# Fitting a nanobody to a mixed surface on a putative toxin

A binding site that mixes hydrophobic and charged side chains poses a chemical problem. Covering the hydrophobic groups is usually rewarding, but it can also strip water from their polar neighbors, which then need new partners. The target here, a putative plasmid stabilization system family toxin from Alphaproteobacteria, presented such a surface, spread across helices, strands and loops.

Target sequence: MRPFVLTRQAETALQEIARWTAETFGPRQARRYGQELIDGCTALADGRALSRPCRRLIDPALPEDLRFARVGRHFIVFIDAPDRITVVDVLHVRADLPRRLAALGDDTP

Starting nanobody (VHH) sequence: DVQLVESGGGLVQAGGSLRLSCAASGFTFSEPAAYWGRQAPGKGREWVSYISRSGFLTAYASSVKGRFTISRDNAKNTLYLQMNNLKPEDTALYYCAKVDYTKLRVSISWGQGTQVTVSS

The two are predicted to dock like this:
Amino acid sequence: MRPFVLTRQAETALQEIARWTAETFGPRQARRYGQELIDGCTALADGRALSRPCRRLIDPALPEDLRFARVGRHFIVFIDAPDRITVVDVLHVRADLPRRLAALGDDTP
Amino acid sequence: DVQLVESGGGLVQAGGSLRLSCAASGFTFSEPAAYWGRQAPGKGREWVSYISRSGFLTAYASSVKGRFTISRDNAKNTLYLQMNNLKPEDTALYYCAKVDYTKLRVSISWGQGTQVTVSS
């Protein structure tokens, strides 16, 4: 069973989603939806959920092990490695993925 | 000087409970998310639980979900793991983690651990 870990950007995204959800639908919905997103991360790490390659479907400049999967109204964007997944961002499904993910290509050494 | 000190391990009967603590010093522990992991004899290290920096979101390995509860007290720089309905397969060295971030990478540094032994 592989772990998932979150970058600071991914943690910030989850906090912002929780804040917005709490303001719009109340704190119980924010907790339920936040747990849905986290349960999605667990399922991806366990190999129990489908994901798609960002390089092929979004932008060929992106890292080859960068993938995305839909959970609720968001995409979980993560690096898929044999020993763990690293969640790098959580983006609304209506986000402009090529634009929002371009900075990840710039972060390569 | 960064330190992670786990405590609260010991010998417990199957079906029993135990509460682990992880005291953090030398850094602002409340800034990052926190993790518990464990290593059973003859096996690789596995993650056990995750808690967000505020404590709002949690996650658990499927083998412990419903039995273990992670929590944190950011005022005390302390992470906890409440373990209920313990089973012999929970026998392991339990570690908390310091997490270091980059944009695409996360490094995990584990403490020395506290031993939990569950007898049948």

All structures and binding outcomes described here were computed, and none was measured. Residues are numbered sequentially along each chain, without an antibody numbering scheme. Each design added one binder mutation to the best design so far and was compared with it.

## CDR3 and the neighboring binder strands

The first design changed Leu104 to Tyr in CDR3, the binder's third complementarity-determining region. The leucine had rested against the target's Ile79, Val88 and Leu104 (a coincidence of numbering). Predicted affinity stayed about level, and the mutation was not kept. Of those partners, the tyrosine reached only target Leu104, although binder Trp47 and Val99 gained contacts elsewhere that may have compensated.

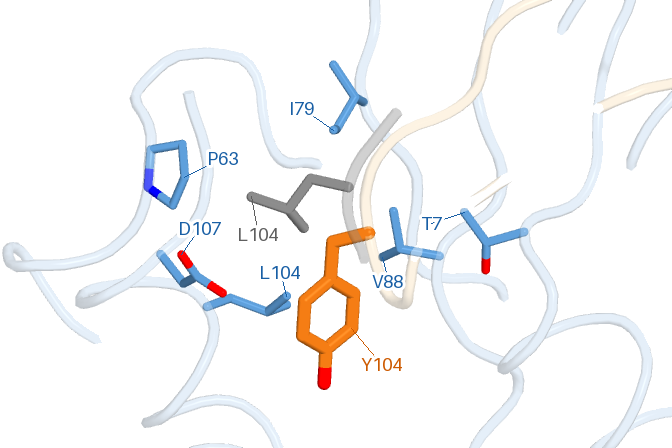
Binder Leu104 to Tyr is shown with the old side chain in gray, the new one in orange, and target residues including Ile79, Val88 and Leu104 in blue. Here and below, any dashes link polar atoms that lie close in one sampled model; the text goes by what most predictions agree on, which may be fewer bonds.

In CDR2, Tyr50 to Ile replaced a ring that lay across target Phe4, Leu6 and Ile38. Predicted affinity fell, and tyrosine stayed. The mutant could not be placed reliably on the target, so its contacts are unknown. A shorter, branched side chain probably could not span the same hydrophobic patch.

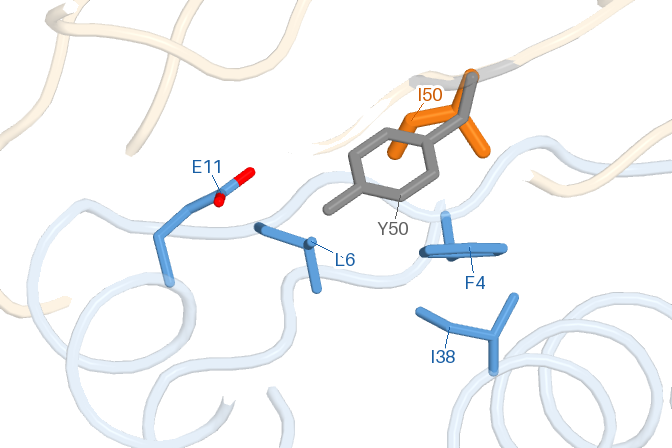
Binder Tyr50 to Ile is shown with target Phe4, Leu6, Glu11 and Ile38.

Ala33 to Ser added a hydroxyl to a CDR1 residue that only grazed target Glu11. The predicted effect was neutral, so alanine remained. Serine hydrogen-bonded to Glu11 through both backbone and side chain, but those bonds may only have repaid the cost of displacing water.

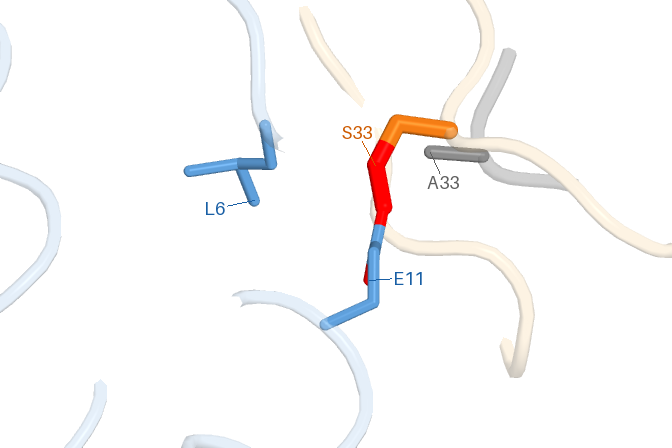
Binder Ala33 to Ser is shown with target Leu6 and Glu11.

Back in CDR3, Lys103 to Arg exchanged one positive side chain for another where the lysine had touched target Asp107. The modelled interface was about as good as before, and lysine was retained. Arginine formed a salt bridge with Asp107 and a hydrogen bond to the backbone of target Ala103. Water competes well for such groups, which could explain why the new bonds brought no net gain.

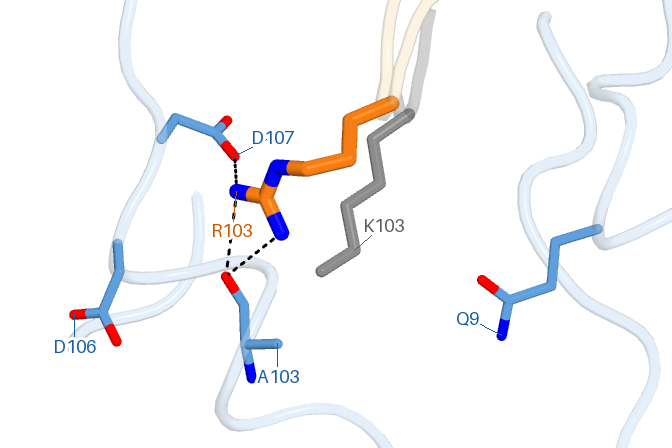
Binder Lys103 to Arg is shown with target Gln9, Ala103, Asp106 and Asp107.

Ile108 to Leu moved a branch point in a CDR3 side chain that had made only glancing contact with target Val5 and Arg84. Predicted affinity rose sharply, and this became the best design so far. Leucine settled against Val5, and the binder's framework Trp47 gained contacts with target Met1 and Thr42, while CDR3 gave up contacts with target Leu6 and Val88. Because the two side chains are isomers, shape was the likely cause: leucine may have seated the binder better on the target strand.

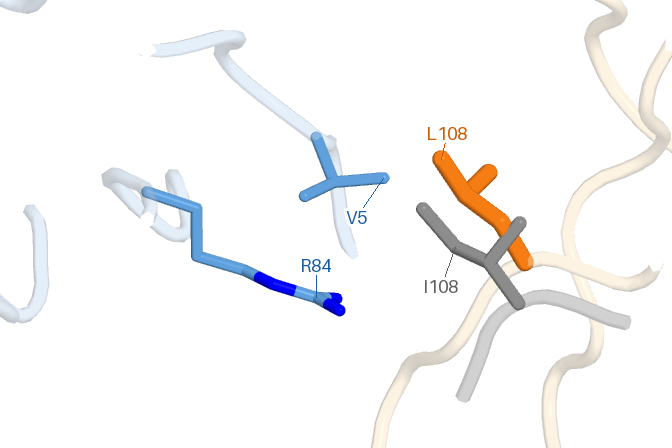
Binder Ile108 to Leu is shown with target Val5 and Arg84.

With Leu108 in place, the next design changed binder Ala33 to Val, again at the fringe of target Glu11. The mutation was computed to be unfavorable and was dropped. Valine found no stable partner on the target. Since serine had been tolerated, the branched side chain may have crowded the binder's own loops, though the contacts did not establish this.

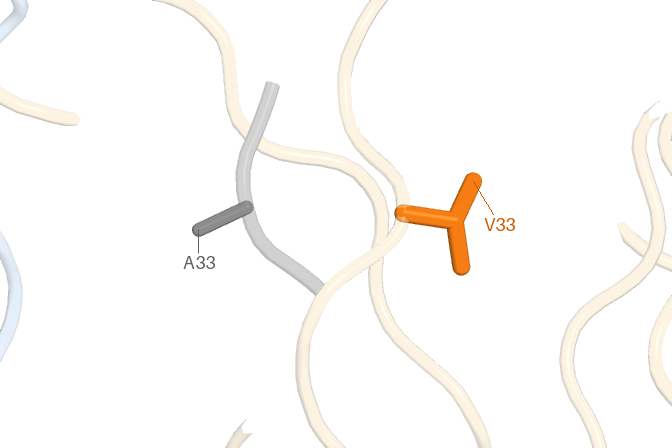
Binder Ala33 to Val is shown with the old binder laid onto the new pose and no target residue near enough to draw.

Val106 to Ala trimmed a CDR3 residue that touched target Val5 and Thr7 and made a backbone hydrogen bond to target Arg84. The modelled interface improved, and the mutation was carried forward. Alanine kept the Thr7 contact and the hydrogen bond but no longer reached Val5. A smaller side chain perhaps let the loop lie against the target with less strain.

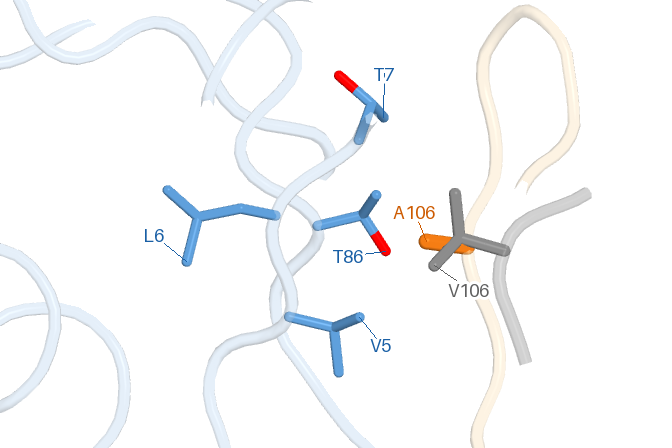
Binder Val106 to Ala is shown with target Val5, Leu6, Thr7 and Thr86.

## The target helices and the polar residues nearby

Phe56 to Tyr added a hydroxyl to a CDR2 residue that lay against target Ala30 and Arg31, with a backbone hydrogen bond to the latter. Predicted affinity fell steeply, so phenylalanine stayed. Tyrosine still touched Arg31 but lost both Ala30 and the hydrogen bond. The spot probably offered the hydroxyl neither room nor a partner, displacing the ring.

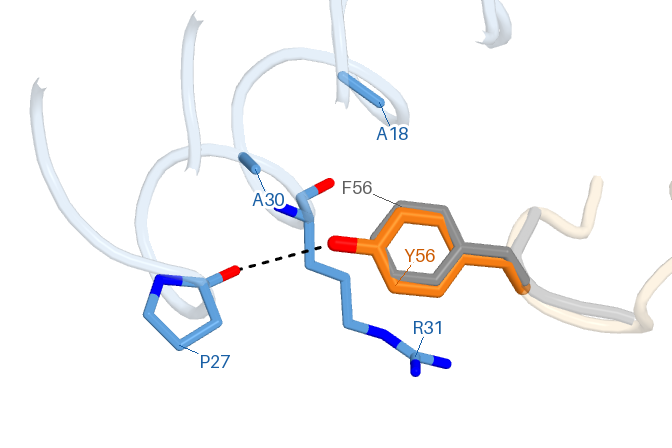
Binder Phe56 to Tyr is shown with target Ala18, Pro27, Ala30 and Arg31.

Tyr101 to Ser removed a CDR3 side chain that covered target Thr7, Arg8 and Glu11 and hydrogen-bonded to the glutamate. The predicted effect was negative, and the design was set aside. Serine touched Thr7 and bonded to the backbone of Arg8, but it seemed too short to replace the ring's broad contact. Several contacts elsewhere also shifted.

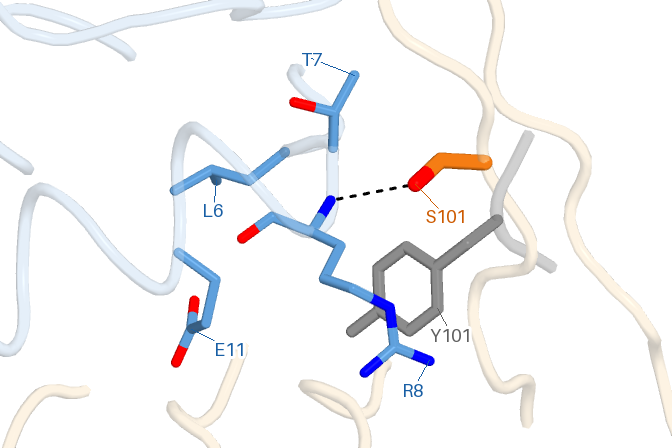
Binder Tyr101 to Ser is shown with target Leu6, Thr7, Arg8 and Glu11.

In CDR2, Arg53 to Ser took away a side chain that then formed a salt bridge with target Glu11. Predicted affinity hardly moved, and arginine was retained. Serine merely brushed target Gln15, suggesting that the salt bridge had been worth little overall, perhaps because the positive target Arg8 was also close.

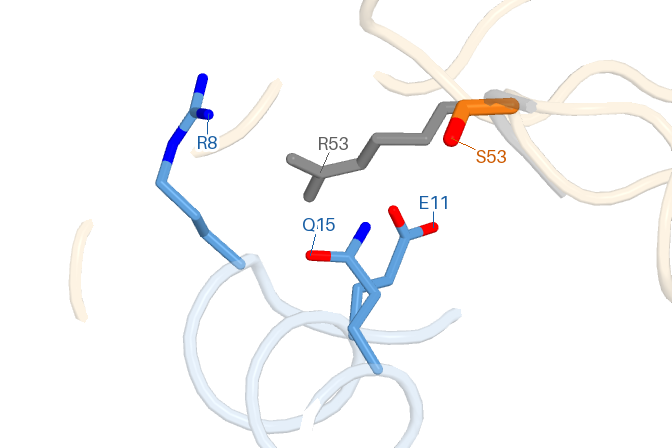
Binder Arg53 to Ser is shown with target Arg8, Glu11 and Gln15.

Arg105 to Asn altered a CDR3 residue that had only skimmed target Thr7 and Thr86. This mutation was computed to be favorable and joined Leu108 and Ala106 in the best design so far. Asparagine hydrogen-bonded to target Arg84, and a neutral amide plausibly suited that positive neighbor better than another arginine did. Target Glu11 also changed partners, bonding to binder Tyr50 in place of Arg53 and Tyr101, so the benefit may not have been wholly local.

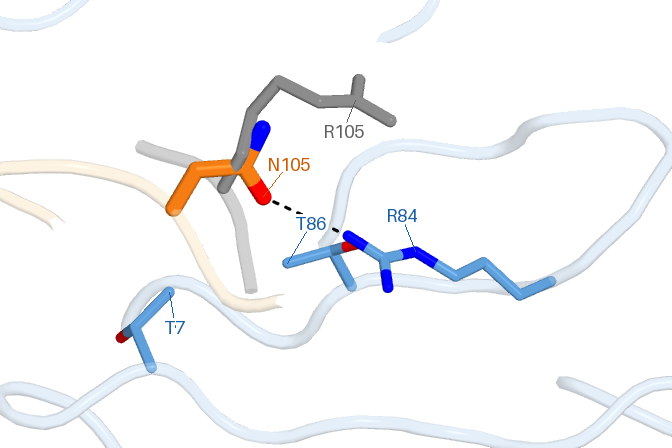
Binder Arg105 to Asn is shown with target Thr7, Arg84 and Thr86.

Phe56 to Ile put an aliphatic side chain where the binder's ring met target Ala18, Ala30 and Arg31. The modelled interface deteriorated, and the mutation was discarded. Isoleucine touched only Arg31 and lacked the backbone hydrogen bond. Together with the tyrosine result, this suggested a need for a side chain both flat and nonpolar.

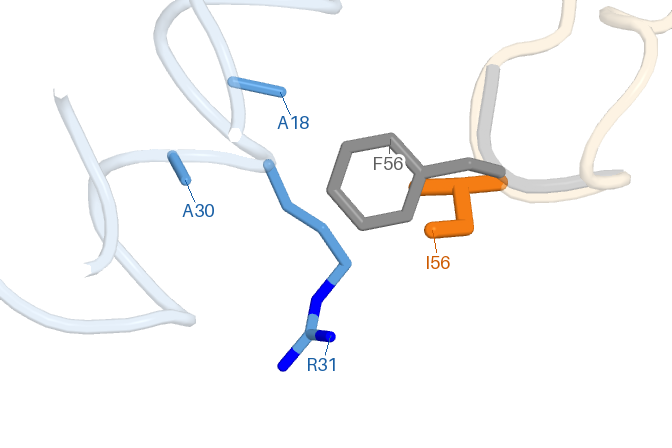
Binder Phe56 to Ile is shown with target Ala18, Ala30 and Arg31.

Tyr101 to Gln replaced the CDR3 ring lying along target Thr7, Arg8 and Glu11. The computed result was essentially a tie, which left tyrosine in place. Glutamine stayed against Thr7 and Arg8 and bonded to the Arg8 backbone, although binder Glu31 lost its salt bridge to that arginine. Unlike serine, glutamine was apparently long enough to stand in for the ring.

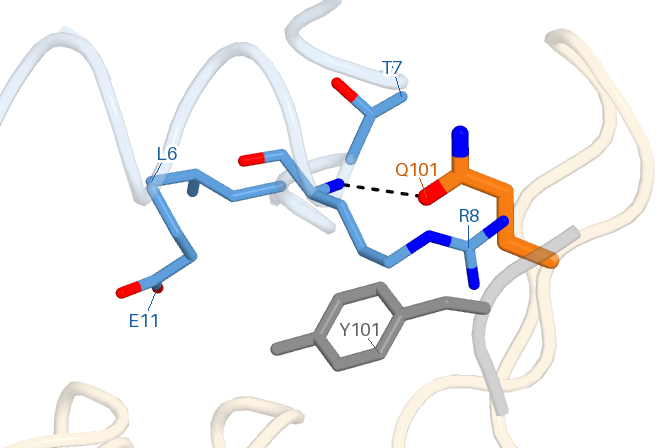
Binder Tyr101 to Gln is shown with target Leu6, Thr7, Arg8 and Glu11.

Arg53 to Tyr introduced a ring where the binder's arginine touched target Glu11 and sat near the like charge of target Arg8. The predicted effect was strongly negative, and arginine stayed. Tyrosine leaned on target Gln15 and hydrogen-bonded to it, while binder Tyr101 lost contact with Glu11. These changes did not explain so large a fall. Given that serine had been tolerated, the ring's rigid bulk was a likelier cause than the missing charge.

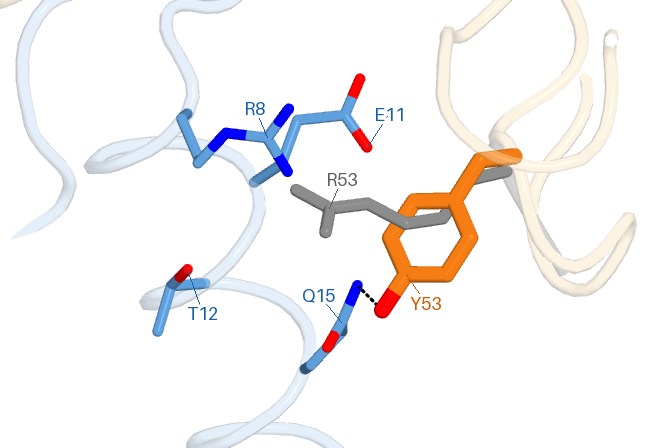
Binder Arg53 to Tyr is shown with target Arg8, Glu11, Thr12 and Gln15.

Next door in CDR2, Ser54 to Asp placed a negative charge at a position with no persistent target contact. Predicted affinity rose, making this the best design so far. Aspartate formed a hydrogen bond with target Gln15, and no contact elsewhere was lost. Its slightly longer reach probably let it engage the helix without disturbing its neighbors.

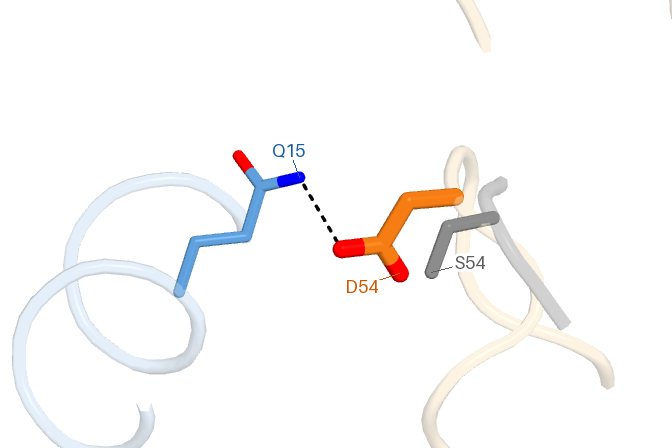
Binder Ser54 to Asp is shown with target Gln15.

## The hydrophobic patch and its charged border

Leu57 to Phe enlarged a CDR2 residue nestled among target Leu14, Gly34 and Ile38. The mutation was computed to be roughly neutral and was not adopted. Phenylalanine met the same residues, while binder Tyr50 lost its contact with Ile38 and its bond to target Glu11. The ring seemed to fit without adding anything useful.

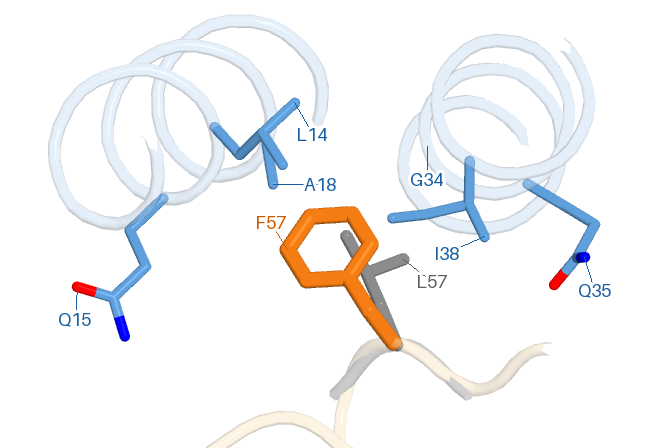
Binder Leu57 to Phe is shown with target residues including Leu14, Gly34 and Ile38.

Ala59 to Tyr enlarged another CDR2 residue, whose methyl group sat against target Phe4. The modelled interface deteriorated greatly, so alanine remained. Tyrosine left Phe4 and reached target Ile38 and Thr42 instead. The space beside Phe4 was probably too tight for a ring, and the new contacts did not appear to offset the poorer fit.

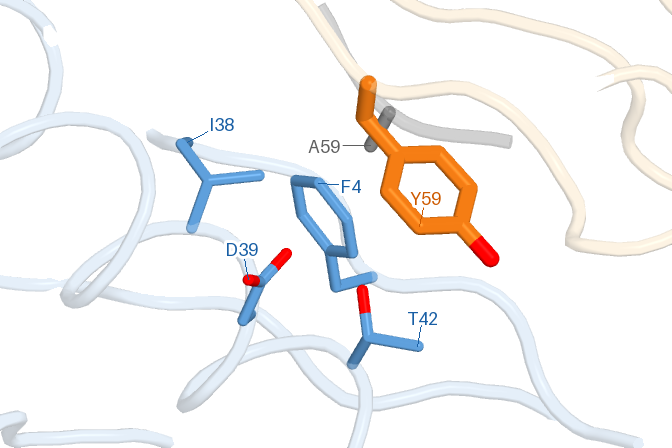
Binder Ala59 to Tyr is shown with target Phe4, Ile38, Asp39 and Thr42.

Tyr101 to Glu put an acid where the CDR3 ring touched target Thr7 and Arg8. Predicted affinity fell, and tyrosine was kept. Glutamate preserved both contacts and added a salt bridge with Arg8 and a hydrogen bond to its backbone, so the local contacts did not account for the decline. Because the similarly sized glutamine had been tolerated, the charge was the likely liability, through the cost of dehydrating it or repulsion from target Glu11.

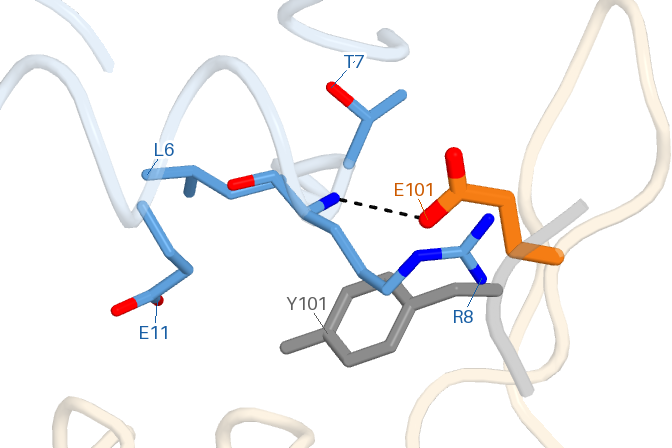
Binder Tyr101 to Glu is shown with target Leu6, Thr7, Arg8 and Glu11.

## The whole interface

The best design overall combined Ser54 to Asp, Arg105 to Asn, Val106 to Ala and Ile108 to Leu. Its predicted affinity was far above that of the start, and its interface was modelled with confidence.

Final nanobody sequence: DVQLVESGGGLVQAGGSLRLSCAASGFTFSEPAAYWGRQAPGKGREWVSYISRDGFLTAYASSVKGRFTISRDNAKNTLYLQMNNLKPEDTALYYCAKVDYTKLNASLSWGQGTQVTVSS

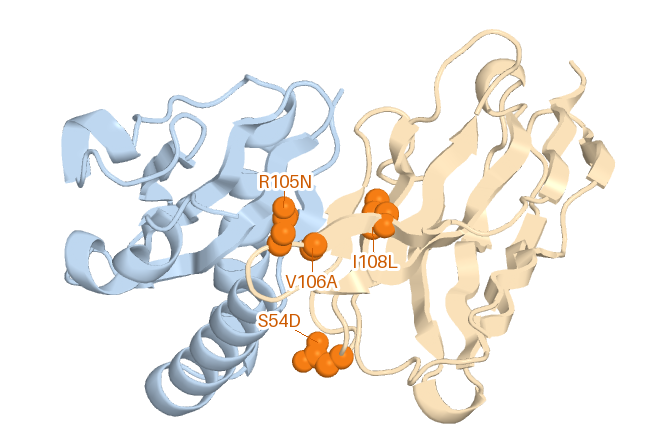
The final complex is shown with the target in pale blue, the binder in pale orange, and the side chains that differ from the start as orange spheres.

The predictions favored a binder whose CDR2 supplied a closely fitted hydrophobic core. That meant an aromatic Tyr50 over target Phe4, Leu6 and Ile38, and a plain phenyl ring at binder position 56 against target Ala18, Ala30 and Arg31. Binder position 57 accepted leucine or phenylalanine, while position 59 did better small. At the polar edge, binder Asp54 was favored as a partner for target Gln15.

In CDR3, the predictions favored leucine at 108 against target Val5, a small alanine at 106, and a neutral asparagine at 105 bonded to target Arg84. Binder position 101 was best served by an uncharged side chain long enough to lie along target Thr7 and Arg8.

The choices to avoid in the binder, by these predictions, were above all tyrosine at 53, 56 or 59, followed by valine at 33, isoleucine at 50 or 56, and serine or glutamate at 101. An added hydrogen bond or salt bridge did not reliably raise predicted affinity, so the models favored getting side-chain size and shape to fit first.